# Mutating a minibinder against KorSA

The target is the regulatory protein KorSA, a GntR-family transcriptional regulator from Actinomycetes.

Target sequence: MDVPAVPHRGRHQADHVHRRPTNPPPDLSRLVCRSSTTTPPRLGGVRRVLVRRRRYLLDGRPVEFAASYLPLDIARGTQIAEPNPGPGGIYARLEELGHRLDHFEEEIRARMPSPDEVRTLRLASGVPVIHLIRTAFDTEGQAVEVCDTVMAADAYVLAYQLPAM

Starting binder sequence: DEDFFLFFAEIPYETEDGNKYRLPVPQVFDLDKDDEDYILEFEPDEDDPNIVNATLENSDLIIEWTVLLGEDGDSDLISFDFDFLDEDDE

Every structure and binding outcome here comes from prediction rather than measurement.

## Arginine 22 to leucine, lysine 33 to asparagine, aspartate 34 to histidine, aspartate 74 to asparagine

If this design were built, would it beat the incumbent, the best design so far, which here is the starting binder?

Probably not; it is predicted to fall short, and it finds no reliable placement on the target. In the incumbent, binder Asp34 pairs backbones with target Arg55 and forms a salt bridge to it, while the other mutated residues make little contact. Losing that charge pairing is a plausible cause, though the mutations cannot be separated.

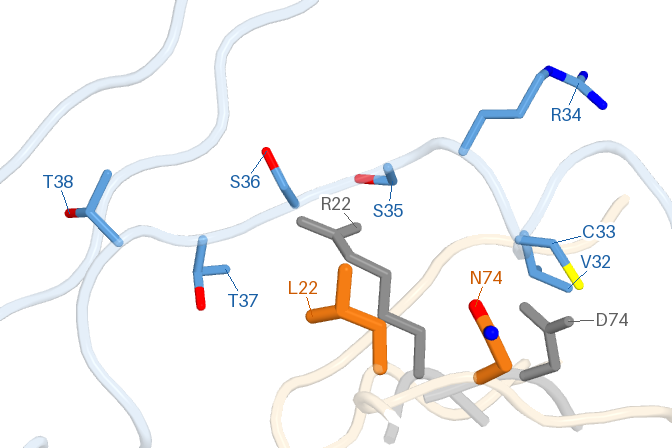
Arginine 22 to leucine and aspartate 74 to asparagine with target Val32 through Thr38, showing old side chains in gray, new ones in orange and target residues in blue. Only one of the repeated predictions is pictured each time, with dashes for its possible hydrogen bonds; only those that persist from model to model count as bonds in the text.

## Phenylalanine 29 to histidine

Supposing the incumbent acquires this mutation, which way would binding move?

Probably nowhere; predicted binding stays about level, and the incumbent remains. Binder Phe29 rests against target Arg53 and Phe65, while His29, in a shifted pose, meets target Phe65 and Thr120. A smaller, more polar ring seems adequate here.

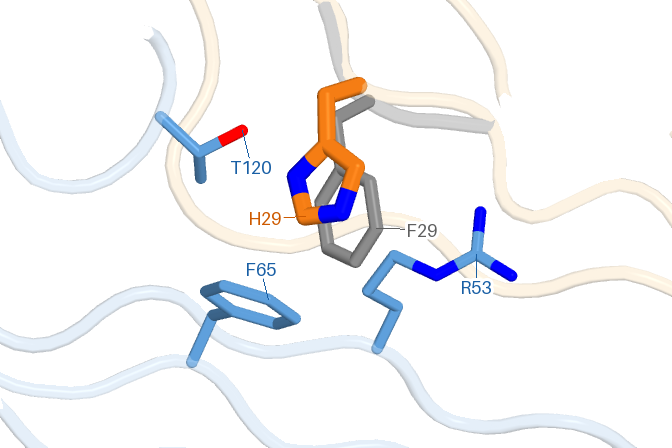
Phenylalanine 29 to histidine with target Arg53, Phe65 and Thr120.

## Phenylalanine 7 to isoleucine, glutamine 27 to leucine, phenylalanine 29 to tyrosine, aspartate 37 to valine

What is the predicted effect of these mutations on binding?

Negative, so none is kept. The binder sits differently, with its residue 7 moving from target Asp116 to Phe65. Binder Val37 gives up a salt bridge to target Arg54 and gains target Leu50 and Ala81. Binder Leu27 only grazes the surface, as glutamine does, and binder Tyr29 keeps the old ring's partners. The contacts single out no culprit.

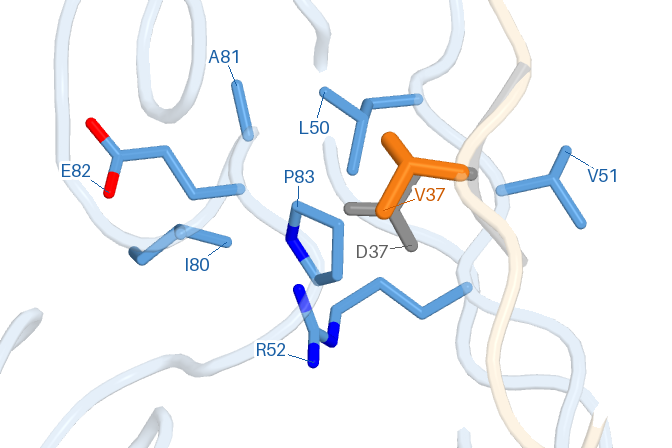
Aspartate 37 to valine with target Leu50, Arg52 and Ala81, the old binder overlaid on the new pose.

## Phenylalanine 5 to tryptophan, phenylalanine 8 to tyrosine, phenylalanine 42 to methionine

Compared with the incumbent, does this version have improved binding?

No, predicted binding declines, with no dependable pose, and the incumbent stays. Binder Phe5 lies against target Asp116 and Arg119, binder Phe8 has no lasting contact, and binder Phe42 pairs backbones with target Arg47. Tryptophan may be too bulky at position 5, but it is never tested alone.

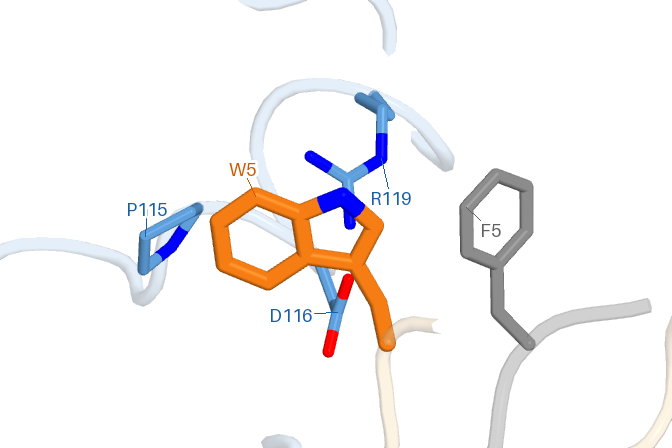
Phenylalanine 5 to tryptophan, overlaid on the earlier pose, with target Pro115, Asp116 and Arg119.

## Alanine 9 to serine, lysine 33 to glutamate, phenylalanine 42 to leucine

Assuming this design were made, would it outdo the incumbent?

Most likely, yes; it is predicted to bind better and becomes the incumbent. Where alanine has no steady partner, binder Ser9 hydrogen-bonds to target Asp148, a natural match for a hydroxyl. Binder Glu33 only brushes target Arg55, as lysine does, and binder Leu42 keeps the backbone bond to target Arg47. As the pose shifts, binder Phe7 reaches target Phe65 and binder Glu41 forms a salt bridge with target Arg48. Any of these gains could contribute.

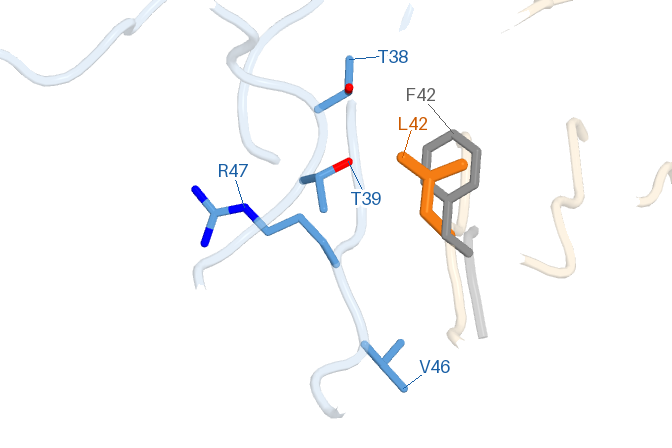
Phenylalanine 42 to leucine with target Thr38, Thr39, Val46 and Arg47.

## Serine 9 to tyrosine, isoleucine 11 to tyrosine, glycine 73 to tyrosine, aspartate 74 to glutamine

If the incumbent takes on these mutations, where does binding go?

Downward, by the prediction, so they are dropped. Binder Tyr9 trades serine's hydrogen bond to target Asp148 for contact with target Tyr69. Binder residue 11 leaves that same ring and bonds to the backbone of target Val46, while binder positions 73 and 74 stay out of steady contact. Two large rings may crowd this stretch, which would fit the shifted pose.

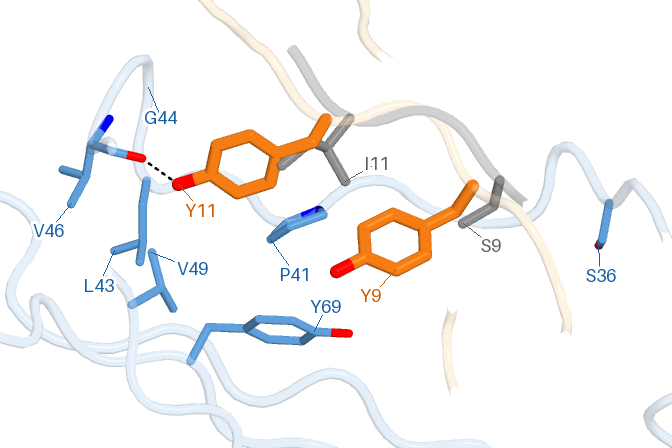
Isoleucine 11 to tyrosine and serine 9 to tyrosine with target Val46, Val49 and Tyr69, the old binder overlaid on the new pose.

## Leucine 40 to valine, leucine 42 to glutamate, glutamate 43 to arginine

What, briefly, is the expected effect on binding?

Strongly negative, with no convincing pose, and the incumbent holds. Binder Leu40 and Leu42 pair backbones with target Val49 and Arg47. Binder Leu40 also nestles against target Val49 and Tyr69, and binder Glu43 against target Val46. Shortening a hydrophobic side chain while changing nearby charges may unsettle this paired strand.

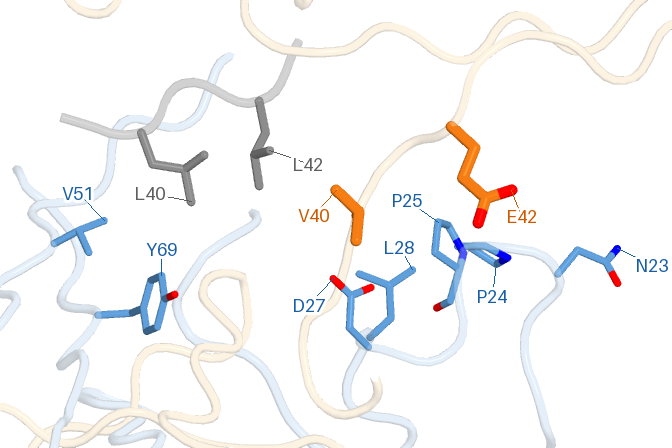
Leucine 40 to valine and leucine 42 to glutamate, overlaid on the earlier pose, with target Leu28, Val51 and Tyr69.

## Aspartate 37 to asparagine, leucine 42 to tyrosine, leucine 56 to phenylalanine, aspartate 74 to serine

Set beside the incumbent, does this design bind any better?

No, modelled binding falls sharply, no trustworthy pose emerges, and the design is discarded. Asparagine removes the charge that binder Asp37 offers target Arg54. Rings replace binder Leu42, beside target Arg47, and binder Leu56, against target Val51, while binder Asp74 has no steady contact to lose. Since the starting binder accommodates a ring at 42, bulk there is not a sufficient explanation.

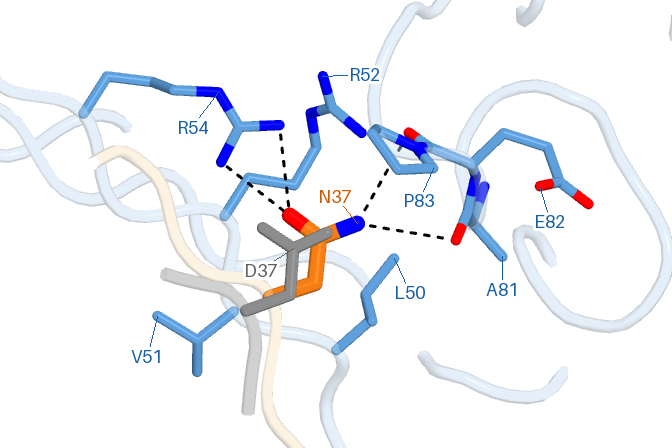
Aspartate 37 to asparagine with target Leu50, Arg52 and Arg54.

## Isoleucine 11 to phenylalanine, lysine 20 to valine, aspartate 37 to valine, aspartate 74 to glutamate

Were this design built, would it surpass the incumbent?

Most likely, yes; computed binding improves, and all four mutations carry forward. In a shifted pose, binder Phe11 extends beyond target Tyr69 to Leu43 and Val49, apparently covering a hydrophobic patch more fully. Binder Val20 gains contact with target Arg42, while binder Glu74 has no regular partner. Binder Val37 again swaps its salt bridge for target Leu50 and Ala81, but it also appears in a losing design, so its own worth is uncertain.

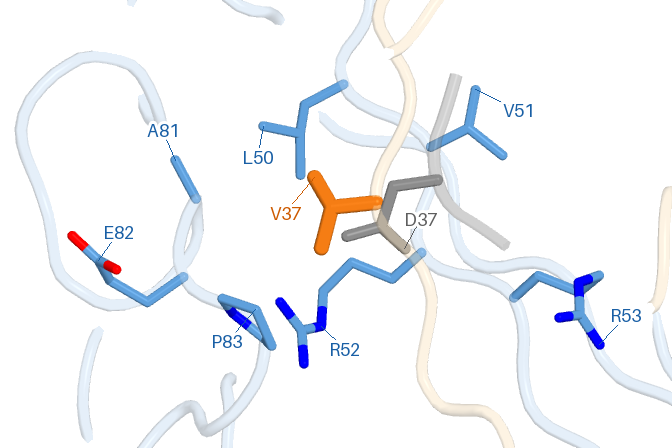
Aspartate 37 to valine with target Leu50, Arg52 and Ala81.

## Phenylalanine 11 to tryptophan, leucine 31 to aspartate, aspartate 35 to glutamate, leucine 42 to aspartate

Should the incumbent acquire these mutations, in which direction would binding move?

Steeply downward, the prediction says, so the incumbent is unchanged. Binder Asp31, Glu35 and Asp42 form new salt bridges with target Arg55, Arg52 and Arg47, respectively. However, the pose shifts, and binder Trp11 keeps target Tyr69 but loses Leu43 and Val49. The added charge pairs seemingly cannot make up for lost hydrophobic contact.

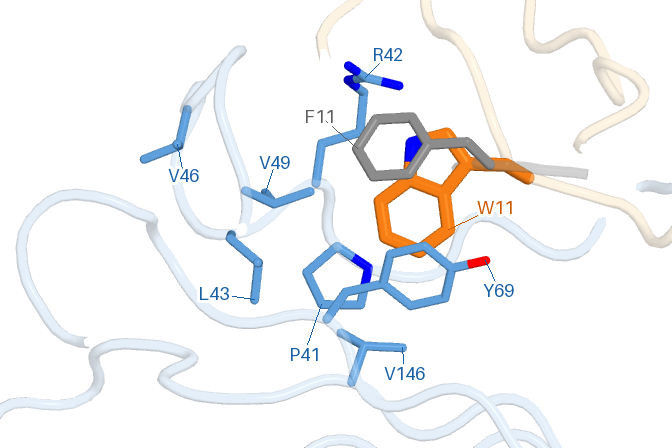
Phenylalanine 11 to tryptophan with target Leu43, Val49 and Tyr69.

## Phenylalanine 29 to tyrosine

How does this mutation affect predicted binding?

Neutral, so phenylalanine stays. Binder Tyr29 retains target Arg55 and Phe65, exchanges target Arg53 for Thr120, and adds a hydrogen bond to that Arg55. The bond brings no evident benefit, perhaps because it only replaces bonds to water.

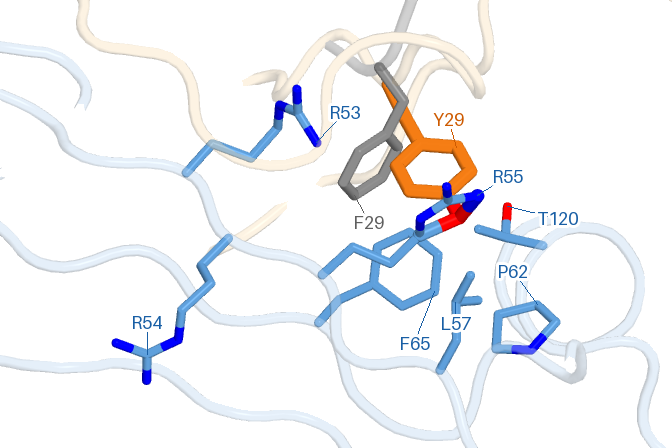
Phenylalanine 29 to tyrosine with target Arg53, Arg55, Phe65 and Thr120.

## Glutamine 27 to isoleucine

Relative to the incumbent, has binding improved in this version?

Yes, predicted binding improves, making this the new incumbent. Both side chains lean on target Arg53, so the local contact does not explain the gain. The pose shifts, bringing binder Phe7 against target Glu117 and Val150 and restoring the hydrogen bond from binder Ser9 to target Asp148. Isoleucine favors strands and may help by steadying the binder's sheet.

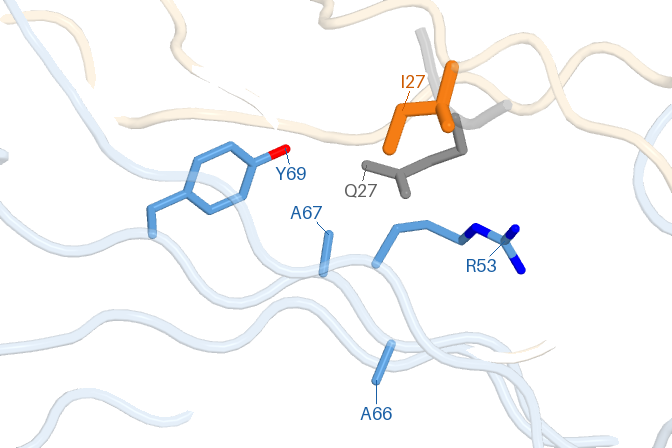
Glutamine 27 to isoleucine with target Arg53, Ala67 and Tyr69.

## Phenylalanine 11 to valine, glutamate 14 to tyrosine, arginine 22 to histidine

Would this design, once built, beat the incumbent?

Probably not; it is predicted to fall far short and is set aside. Binder Val11 holds target Tyr69 but misses Leu43 and Val49. Binder Tyr14 touches target Thr39 in place of glutamate's salt bridge to target Arg42 and hydrogen bonds with target Gly45 and Arg47. Replacing binder Arg22 removes a positive charge near target Arg109, but any relief appears outweighed.

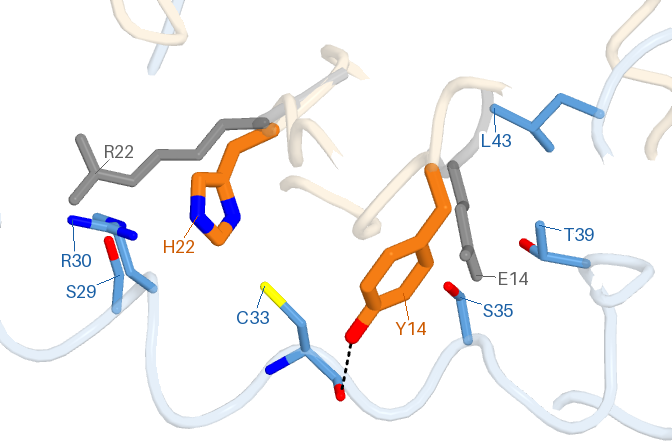
Glutamate 14 to tyrosine and arginine 22 to histidine with target Ser29, Cys33 and Thr39, the old binder overlaid on the new pose.

## Leucine 6 to serine, phenylalanine 29 to leucine, glutamate 41 to isoleucine

With these mutations added to the incumbent, where would binding head?

Probably nowhere; it is predicted to stay flat, and they are not adopted. Binder Leu29 keeps the ring's contacts with target Arg53, Phe65 and Thr120, and binder residue 6 only skims the target either way. Binder Ile41 loses the salt bridge to target Arg48, suggesting that it is dispensable or offset in the shifted pose.

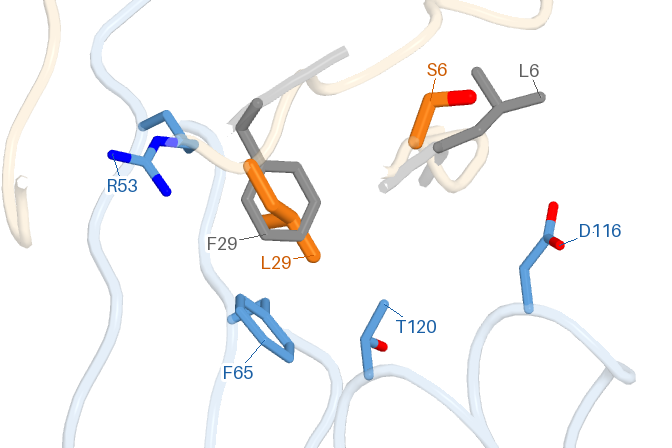
Phenylalanine 29 to leucine and leucine 6 to serine with target Arg53, Phe65, Asp116 and Thr120.

## Phenylalanine 7 to glutamine

What is this mutation's computed effect on binding?

Neutral, and the incumbent stands. Binder Gln7 keeps target Phe65 and Glu117, exchanges target Val150 for Asp116, and hydrogen-bonds to the backbone of that Glu117. Polar contact seems to compensate for the missing ring.

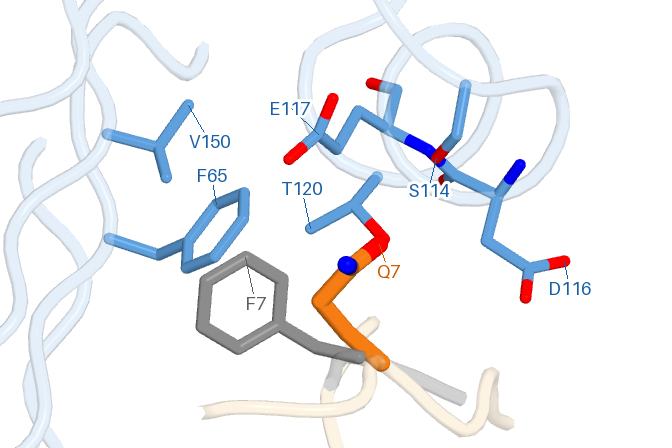
Phenylalanine 7 to glutamine with target Phe65, Asp116, Glu117 and Val150.

## Which design comes out best?

The last incumbent is predicted to bind far better than the start. It carries Ser9, Phe11, Val20, Ile27, Glu33, Val37, Leu42 and Glu74.

Final binder sequence: DEDFFLFFSEFPYETEDGNVYRLPVPIVFDLDEDDEVYILELEPDEDDPNIVNATLENSDLIIEWTVLLGEDGESDLISFDFDFLDEDDE

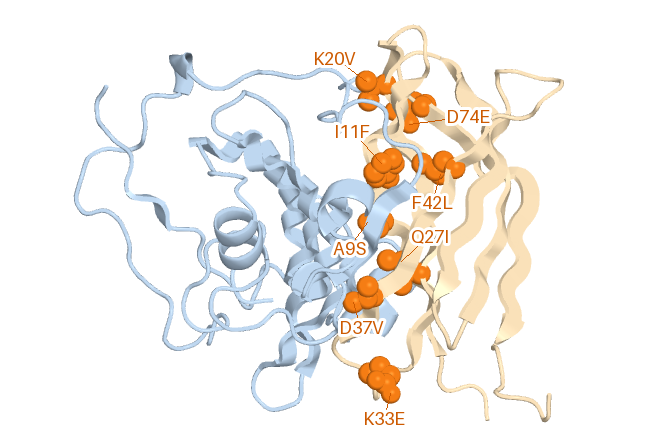
The final complex, with the target pale blue, the binder pale orange and side chains that differ from the start as orange spheres.

## What does KorSA want from a binder?

The predictions favor a binder whose residues 34 to 42 pair backbones with the target stretch from Arg55 back to Arg47. Along it, the best design has an acid at 34 facing target Arg55, valine at 37 and leucines at 40 and 42.

Elsewhere on the binder, they favor a small hydroxyl at 9 for target Asp148, phenylalanine at 11 for target Leu43, Val49 and Tyr69, and glutamate at 14 for target Arg42. All of these preferences are inferred from grouped mutations; only isoleucine at 27 improves predicted binding in isolation. Binder positions 7 and 29 tolerate some variety.

The predictions argue against disturbing the paired strand, putting tyrosine, tryptophan or valine at binder position 11, or placing an acid at 42. Although the target is rich in arginine, extra salt bridges appear to be a poor trade for hydrophobic fit.